The starting design is a nanobody (VHH) modelled against a bacterial pseudouridine 5-phosphate glycosidase. The structures and binding outcomes described here are all predictions, with no experimental measurements behind them.

Target sequence, possibly one domain of the enzyme: MNFSQEVTTAKQQGKPIVALESTIISHGMPYPQNVKMAKTVEDIIRKEGAIPATIAIIDGKIKIGLEEDELELLASSSEVIKVSRRDLAETIATNRIGANHCSFNNDFVLN

Starting nanobody: DVQLQASGGGSVQAGGSLRLSCVASQNLLSLKALGWYRQVPGSQRERVALIIKDGIKLAGSVEGRFTISRDNAKNSIYLQMNNLKPEDSAVYYCRALRSGFYWGQGTQVTVSS

This is the structural model for those sequences.
Amino acid sequence: MNFSQEVTTAKQQGKPIVALESTIISHGMPYPQNVKMAKTVEDIIRKEGAIPATIAIIDGKIKIGLEEDELELLASSSEVIKVSRRDLAETIATNRIGANHCSFNNDFVLN
Amino acid sequence: DVQLQASGGGSVQAGGSLRLSCVASQNLLSLKALGWYRQVPGSQRERVALIIKDGIKLAGSVEGRFTISRDNAKNSIYLQMNNLKPEDSAVYYCRALRSGFYWGQGTQVTVSS
Repeated sequence: MNFSQEVTTAKQQGKPIVALESTIISHGMPYPQNVKMAKTVEDIIRKEGAIPATIAIIDGKIKIGLEEDELELLASSSEVIKVSRRDLAETIATNRIGANHCSFNNDFVLN
Repeated sequence: DVQLQASGGGSVQAGGSLRLSCVASQNLLSLKALGWYRQVPGSQRERVALIIKDGIKLAGSVEGRFTISRDNAKNSIYLQMNNLKPEDSAVYYCRALRSGFYWGQGTQVTVSS
């Protein structure tokens, strides 16, 4: 698993972290409204004193917290597949780009 | 479908400067994002600098010391690294976004105290 620098810092400081599913970005909204909405949601969470952690599978890794180019990839690529916990190992092994739904987000968010 | 060639690494003393270059096989204007990442052995790669549609993002630890730029005519992006610190020692990689992510070969940066 890879944690963004923002999420890593939040874990060290004990700040609240909000896990976000990525399927709404990749499959739920048209480009570019999807990436604009994702950034807006992240900004709202930060204004409330928490740290957003959008989750996806990229580069054969589970990413917890995404950089802006990773959000752009999810928003614009036709190659993103929807993944559940069952599909996780296969998605990583085949180096596919995976968007998650909230059913497994709780496994990655720690207090 | 994008080939990236990174260069410019080397050894310097703390406080010194280096300039990394990354040459792309594609016209830079066809790329959705371009960036530099670094990795210390045993750690994950971390974003250092990113050029994307509407701006430039720098990691907080390098802000004020590093500058990312591009030269569209040479299909090249650059990372100017000033006031280098030992914690900047890493293998540096460029990455481009087009149909997916494409990585260049790493170039070693070593900063001695």

Residues are numbered sequentially along each chain, without an antibody numbering scheme. The binder sits on an acidic, largely helical stretch of the target running from Glu67 to Ser76. In CDR3, Arg95 forms salt bridges with target Asp59, Asp69 and Glu70, while Leu97 and Phe101 cover target Leu73. In CDR2, Leu50, Ile52 and Lys57 lie along the helix around target Glu68 and Asp69, and Lys53 pairs with target Glu72. Lys32 of CDR1 hydrogen bonds to target Ser76. The framework contributes too: Tyr37, Arg47 and Gln44 engage target Asp69, Glu67 and the backbone of Phe3, respectively.

Each mutant is made from the current lead, initially this design, and is compared with it.

## Mutant 1: Phe101 to His

Mutating Phe101 to His in CDR3 greatly reduces predicted binding. The phenylalanine rests against target Ile58, Asp69, Glu70 and Leu73, whereas the mutant cannot be placed reliably. Histidine keeps a flat ring but is smaller and more polar, probably a poor match for the isoleucine and leucine.

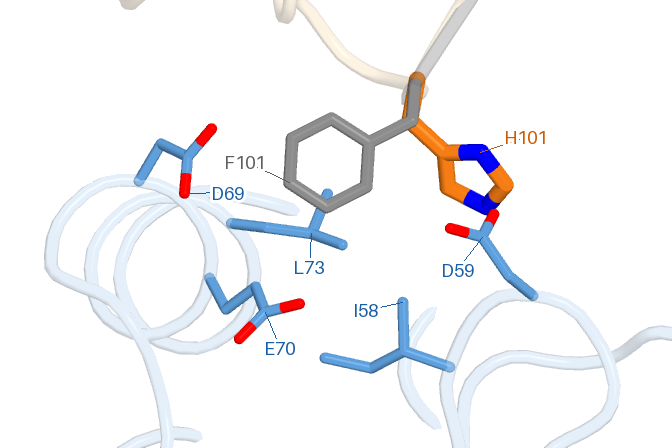
Phe101 to His laid onto the earlier pose near target Ile58, Asp69, Glu70 and Leu73, with the old side chain gray, the new one orange and target residues blue. Only one of the repeated predictions is pictured each time, with dashes for its possible hydrogen bonds; the description keeps to bonds found in a majority of the models.

## Mutant 2: Phe101 to Tyr

Phe101 to Tyr is predicted to be strongly deleterious, and its binding mode is uncertain. Tyrosine adds only a hydroxyl to the ring that meets target Ile58 and Leu73. That group may lack room, or may lose its water without finding a hydrogen-bond partner.

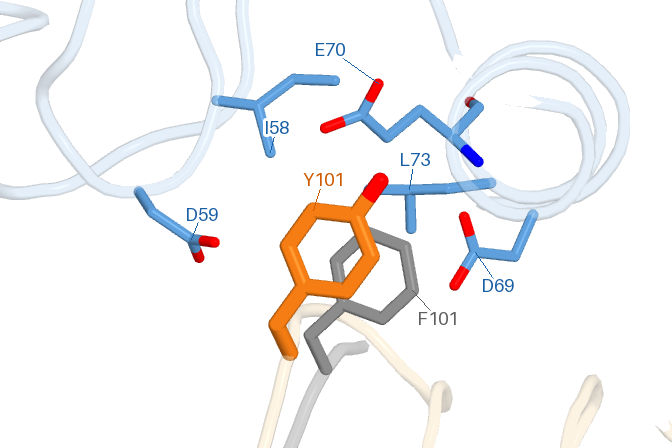
Phe101 to Tyr, with target Ile58, Asp59, Asp69, Glu70 and Leu73.

## Mutant 3: Phe101 to Ala

With Phe101 to Ala, computed binding drops sharply and no dependable pose emerges. Alanine is nonpolar, but its methyl group is probably too short to cover target Ile58 and Leu73 as the ring does. The starting design remains the current lead.

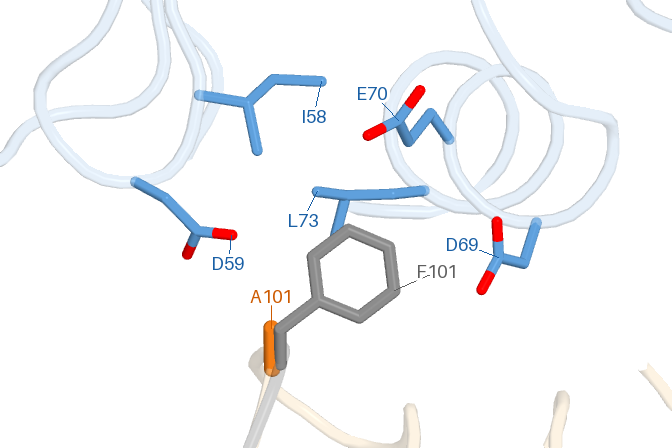
Phe101 to Ala laid onto the earlier pose, near target Ile58, Asp69, Glu70 and Leu73.

## Mutant 4: Leu97 to Ile, Ser99 to Asn

Combining Leu97 to Ile with Ser99 to Asn in CDR3 improves predicted binding, and this mutant becomes the current lead. Binder residue 97 keeps its contact with target Leu73 but trades Glu72 for Asp69. Ser99 only grazes target Leu73 and Ser77, whereas Asn99 makes a backbone hydrogen bond to Ser77.

Elsewhere, binder Ala33 meets target Asp69 and binder Trp103 hydrogen bonds to target Asp59. Binder Ile52 leaves target Glu72, and Lys53 loses its bonds to target Tyr31 and Glu72. The interface seems to settle differently, and neither mutation can be credited alone.

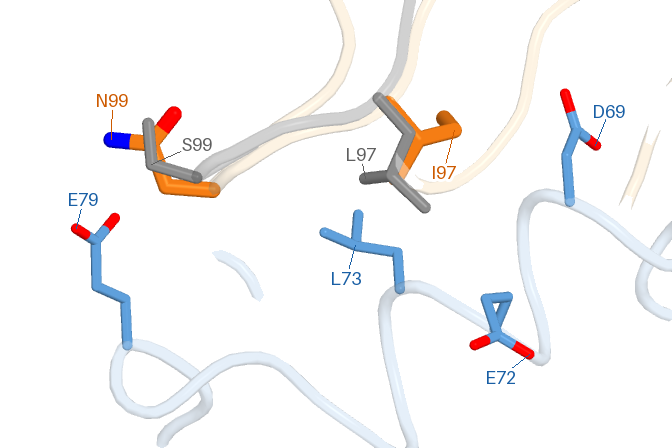
Leu97 to Ile and Ser99 to Asn, with target Asp69, Glu72, Leu73 and Glu79.

## Mutant 5: Ile52 to Thr, Arg98 to Leu

The pair Ile52 to Thr and Arg98 to Leu is predicted to bind much worse, with no trustworthy placement. In the current lead, Ile52 of CDR2 leans on target Glu68, and Arg98 of CDR3 only brushes target Leu73. Threonine offers less nonpolar surface to the glutamate's carbon chain, a plausible cost, but the two effects cannot be separated.

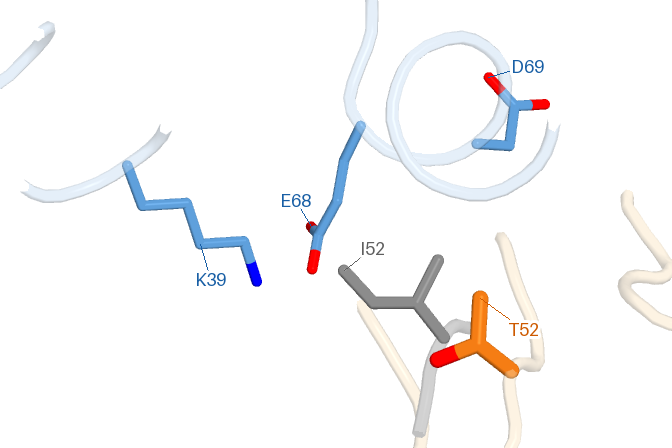
Ile52 to Thr, with target Lys39, Glu68 and Asp69.

## Mutant 6: Arg98 to Val

Arg98 to Val is predicted to be beneficial and is carried forward. Neither side chain does much directly: arginine skims target Leu73, and valine skims target Ser76. Next door, however, binder Asn99 gains hydrogen bonds to target Ser77 and the backbone of Ser78. Binder Arg47 adds a backbone hydrogen bond to target Gln5, while Phe101 leaves target Asp69 and Glu70. The β-branched valine may act indirectly, favoring a loop shape that presents Asn99 well.

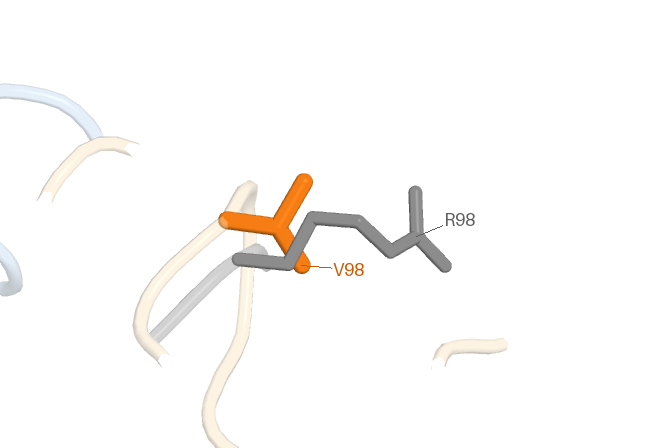
Arg98 to Val, with no target residue close enough to be drawn.

## Mutant 7: Ile97 to Phe, Asn99 to Arg

Introducing Ile97 to Phe and Asn99 to Arg in the binder sends computed binding far down, leaving the pose unresolved. The isoleucine fits against target Asp69 and Leu73, and the asparagine bonds to target Ser77 and Ser78 while touching Glu79. Both replacements are bulkier, and either could disturb this part of CDR3.

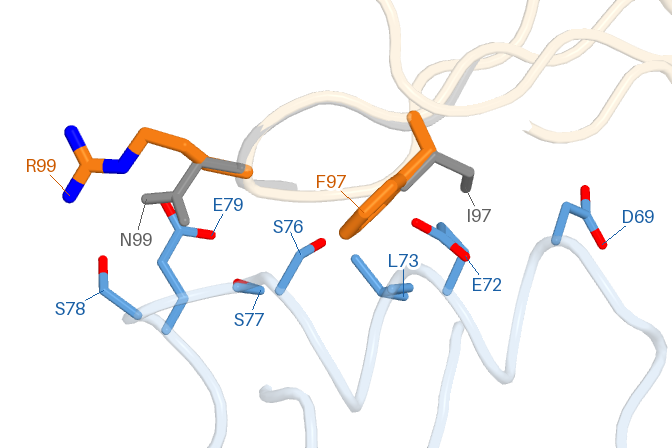
Ile97 to Phe and Asn99 to Arg laid onto the earlier pose, near target Asp69, Leu73, Ser77, Ser78 and Glu79.

## Mutant 8: Lys53 to Val, Gly100 to Ala

Lys53 to Val together with Gly100 to Ala scores far below the current lead in predicted binding. Lys53 of CDR2 is only just in reach of target Tyr31 and Pro32. Valine settles against both, plus Val35 and Glu72, and makes a backbone hydrogen bond to Glu72. Residue 100 in CDR3 stays marginal as either glycine or alanine.

Binder Arg47 gains a salt bridge to target Asp69, and Ala33 moves from Asp69 to target Glu72, but binder Tyr37 no longer lies against target Glu67 and Asp69. The new contacts may come at the expense of the framework's fit, though they do not clearly explain so large a loss.

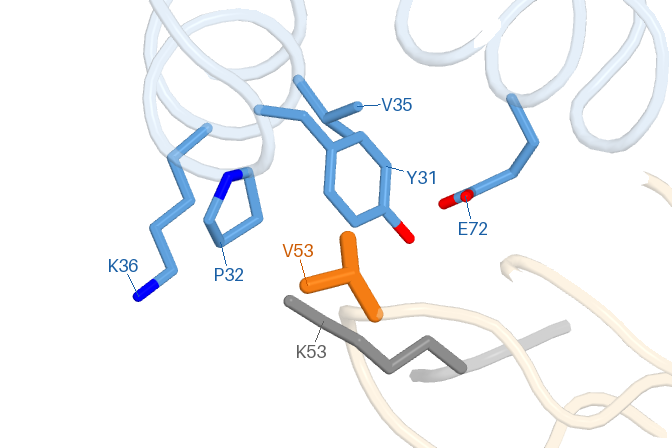
Lys53 to Val, with target Tyr31, Pro32, Val35, Lys36 and Glu72.

## Mutant 9: Lys32 to Tyr, Asp54 to Val

Predicted binding is heavily reduced by Lys32 to Tyr plus Asp54 to Val, and the complex cannot be modelled with confidence. Lys32 in CDR1 lies against target Ser76, and Asp54 in CDR2 forms a salt bridge with target Lys39. Valine cannot make that bridge, and tyrosine removes a positive charge facing an acidic surface. Either loss could matter.

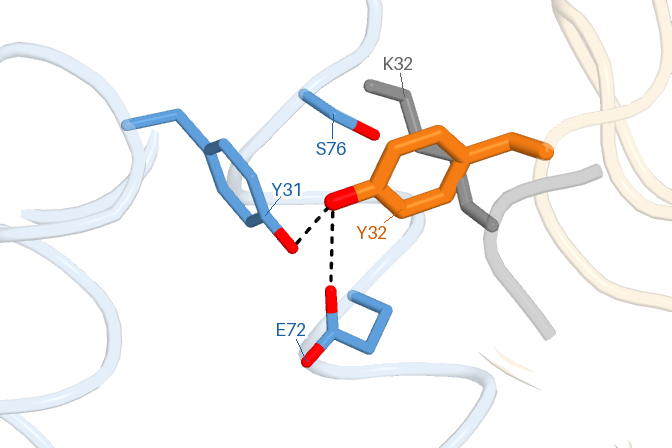
Lys32 to Tyr, with target Tyr31, Glu72 and Ser76.

## Mutant 10: Asn99 to Arg

On its own, Asn99 to Arg is predicted to bind far worse. Arginine keeps the backbone hydrogen bond to target Ser77 but loses the other bonds to Ser77 and Ser78 and the contact with Glu79. It forms no salt bridge with that glutamate, despite its charge.

Binder Arg95 regains its bridge to target Asp59, Phe101 shifts from target Asp59 and Ile97 back to Asp69 and Glu70, and Arg47 loses target Gln5. The short amide seems to suit the serine loop much better. This mutation could by itself account for mutant 7.

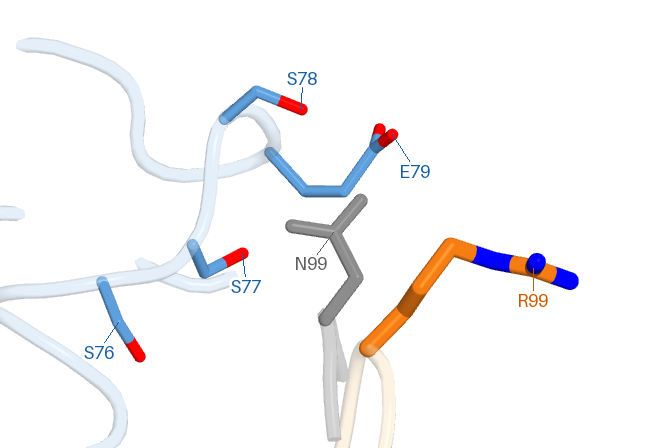
Asn99 to Arg, with target Ser76, Ser77, Ser78 and Glu79.

## Mutant 11: Lys32 to Asp

Lys32 to Asp is predicted to be severely deleterious, with no credible pose. The lysine reaches target Ser76. Aspartate is shorter and brings a negative charge into the neighborhood of target Glu72, so lost reach and repulsion may both contribute.

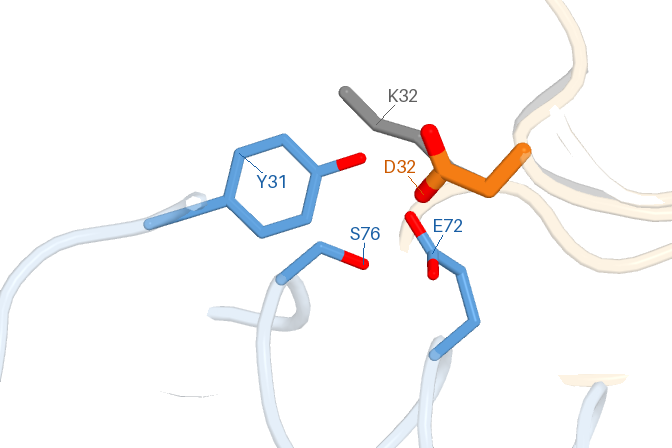
Lys32 to Asp laid onto the earlier pose, near target Tyr31, Glu72 and Ser76.

## Mutant 12: Arg95 to Tyr

Computed binding falls steeply with Arg95 to Tyr, and the binder's position becomes uncertain. In the current lead, this CDR3 arginine forms salt bridges with target Asp69 and Glu70. A neutral tyrosine cannot balance those carboxylates, which suggests that the charge pairing anchors the interface.

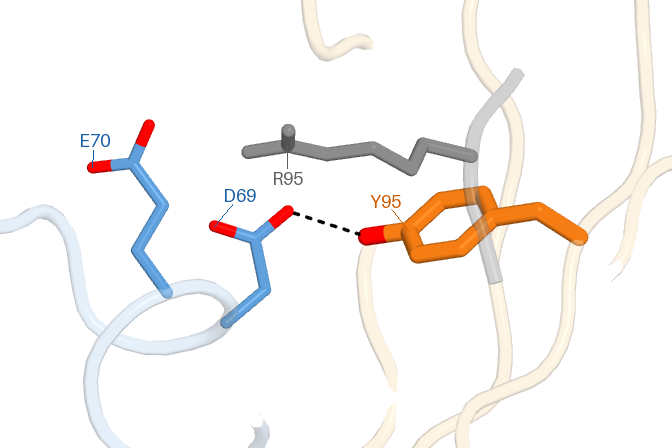
Arg95 to Tyr, with target Asp69 and Glu70.

## Mutant 13: Leu50 to Lys

For Leu50 to Lys in CDR2, predicted binding is greatly reduced and no reliable arrangement is found. Leucine sits against target Glu68 and Asp69, so a positive charge might look attractive. The site probably depends instead on close nonpolar contact, and burying lysine's charged tip is costly unless it meets a carboxylate precisely.

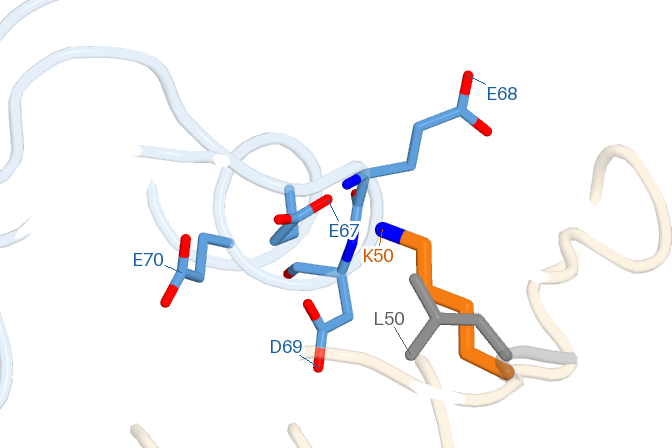
Leu50 to Lys laid onto the earlier pose, near target Glu67, Glu68, Asp69 and Glu70.

## Mutant 14: Asn99 to Tyr

Asn99 to Tyr scores far below the current lead in computed binding and yields no convincing pose. Tyrosine can hydrogen bond, but its hydroxyl sits at the far end of a rigid ring. Like arginine, it is probably too long to reproduce asparagine's close bonds with target Ser77 and Ser78.

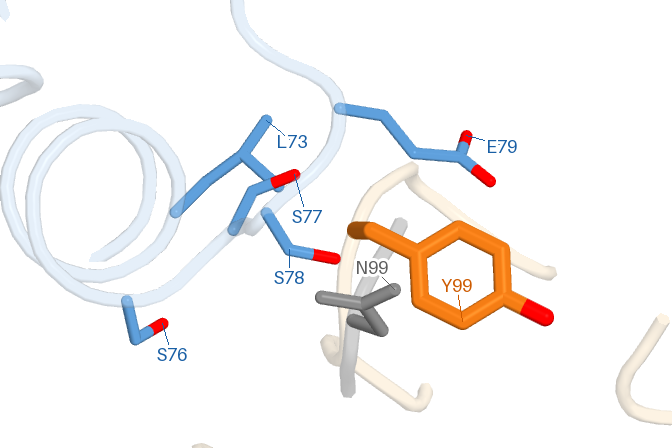
Asn99 to Tyr, with target Leu73, Ser76, Ser77, Ser78 and Glu79.

## Mutant 15: Ile97 to Phe, Val98 to Asn

The binder carrying Ile97 to Phe and Val98 to Asn is predicted to bind much worse, and its placement is unreliable. Phenylalanine may crowd target Asp69 and Leu73, where isoleucine fits. Val98 is only glancingly near target Ser76, but asparagine could alter the loop's shape. Phe97 appears only in double mutants, so its own effect remains unknown.

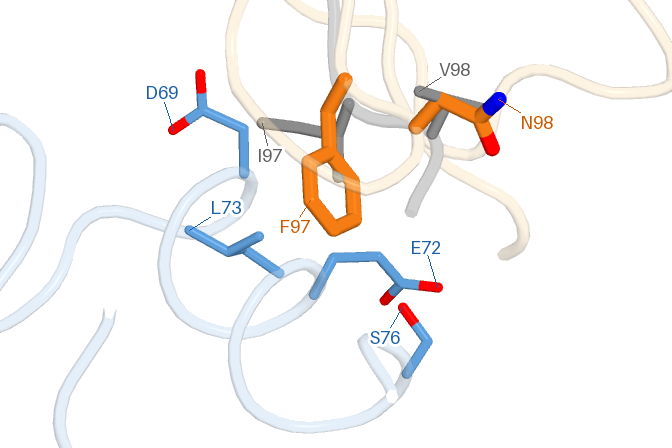
Ile97 to Phe and Val98 to Asn, with target Asp69, Glu72, Leu73 and Ser76.

## Mutant 16: Phe101 to Leu

With Phe101 to Leu, computed binding goes up, making this the current lead. By now the phenylalanine touches target Ile58, Asp59, Leu73 and Ile97. Leucine keeps only Leu73, while binder Trp103 comes to rest against target Asp59. Fewer contacts at one position need not be a loss: leucine remains sizeable and nonpolar, unlike the earlier replacements, and may let its neighbors sit better.

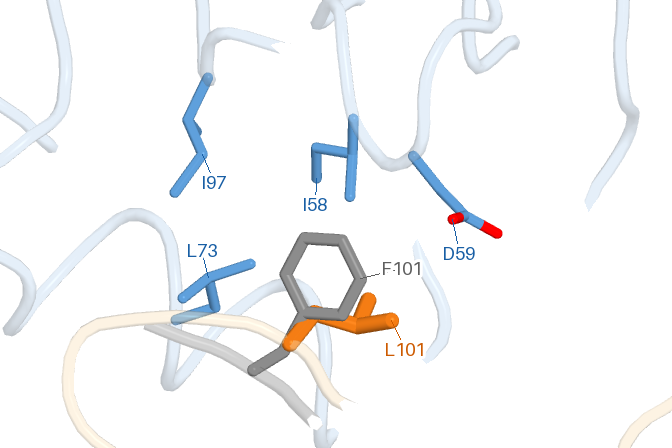
Phe101 to Leu, with target Ile58, Asp59, Leu73 and Ile97.

## Mutant 17: Gly100 to Ser

Gly100 to Ser leaves predicted binding essentially unchanged and is not carried forward. Glycine lies at the fringe of target Leu73 and Ile97. Serine adds only a faint contact with target Glu79, and binder Trp103 loses its close fit against target Asp59. A small side chain seems tolerated here without adding anything useful.

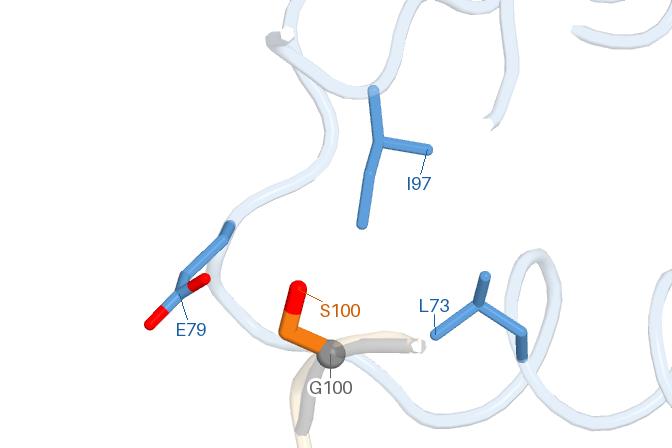
Gly100 to Ser, with target Leu73, Glu79 and Ile97.

## Mutant 18: Val98 to Pro

Val98 to Pro is predicted to be highly deleterious, and no pose can be trusted. Valine scarcely reaches target Ser76, so lost contact is an unlikely cause. Proline restricts the backbone and removes its amide hydrogen, which may distort CDR3 between binder Ile97 and Asn99.

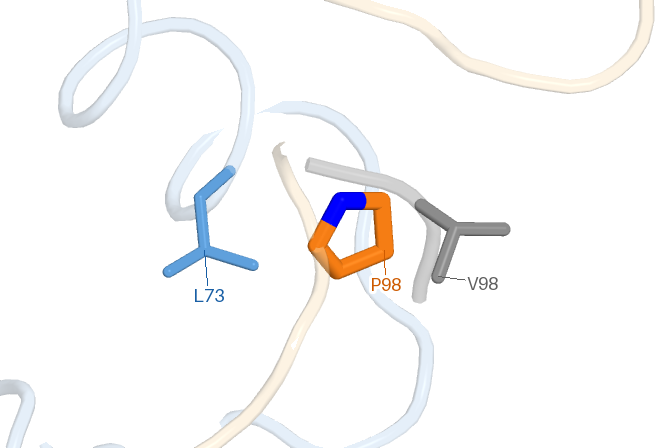
Val98 to Pro laid onto the earlier pose, near target Leu73.

## Mutant 19: Leu101 to Tyr

Leu101 to Tyr lowers predicted binding drastically, with no well-defined complex. It replaces leucine's nonpolar contact on target Leu73 with a larger, hydroxyl-tipped ring. The result echoes mutant 2, suggesting that tyrosine is a poor fit in both versions of the loop.

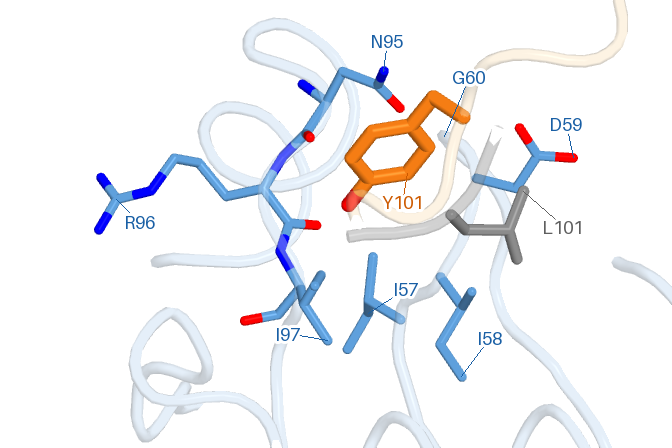
Leu101 to Tyr laid onto the earlier pose, near target Ile58, Asp59, Arg96 and Ile97.

## The final design and what the target wants

Mutant 16 is the best design overall. It carries Leu97 to Ile, Arg98 to Val, Ser99 to Asn and Phe101 to Leu, all in CDR3. It is predicted to bind far better than the starting design, and its interface is modelled with confidence.

Final sequence: DVQLQASGGGSVQAGGSLRLSCVASQNLLSLKALGWYRQVPGSQRERVALIIKDGIKLAGSVEGRFTISRDNAKNSIYLQMNNLKPEDSAVYYCRAIVNGLYWGQGTQVTVSS

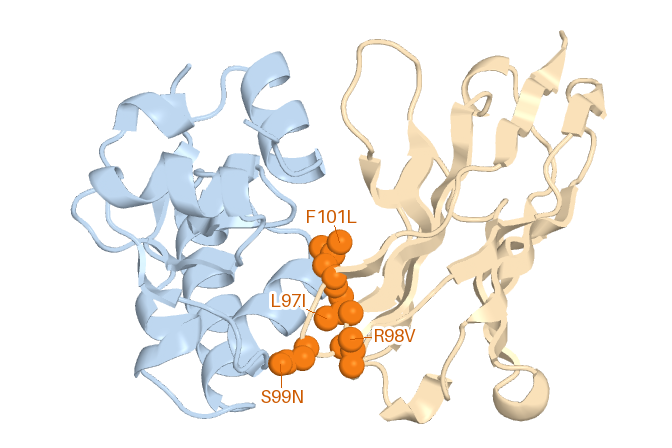
The whole final complex, with the target pale blue, the binder pale orange and the side chains that differ from the start as orange spheres.

The predictions favor a binder that combines precise charge pairing with compact nonpolar contacts along the target's acidic helix. Binder Arg95 supplies the positive charge for target Asp69 and Glu70, even with target Lys63 close by, and Lys32 is preferred beside target Ser76. Binder Leu50 and Ile52 lie over target Glu68 and Asp69, while Ile97 and Leu101 give target Leu73 medium-sized aliphatic partners. The target's Ser77 to Glu79 loop suits the short amide of binder Asn99, apparently helped by valine at 98 and with glycine or serine at 100.

Supporting contacts persist in the final model, though none is tested alone: binder Tyr37 with target Asp69, Arg47 with Glu67, Gln44 with Phe3, Asp54 with Lys39 and Trp103 with Asp59.

The predictions argue against polar rings or a very small side chain at binder position 101, long or bulky residues at 99, proline at 98, an acid at 32 and loss of the arginine at 95. They also discourage adding positive charge simply because the target is acidic, since both lysine at 50 and arginine at 99 sharply reduce computed binding.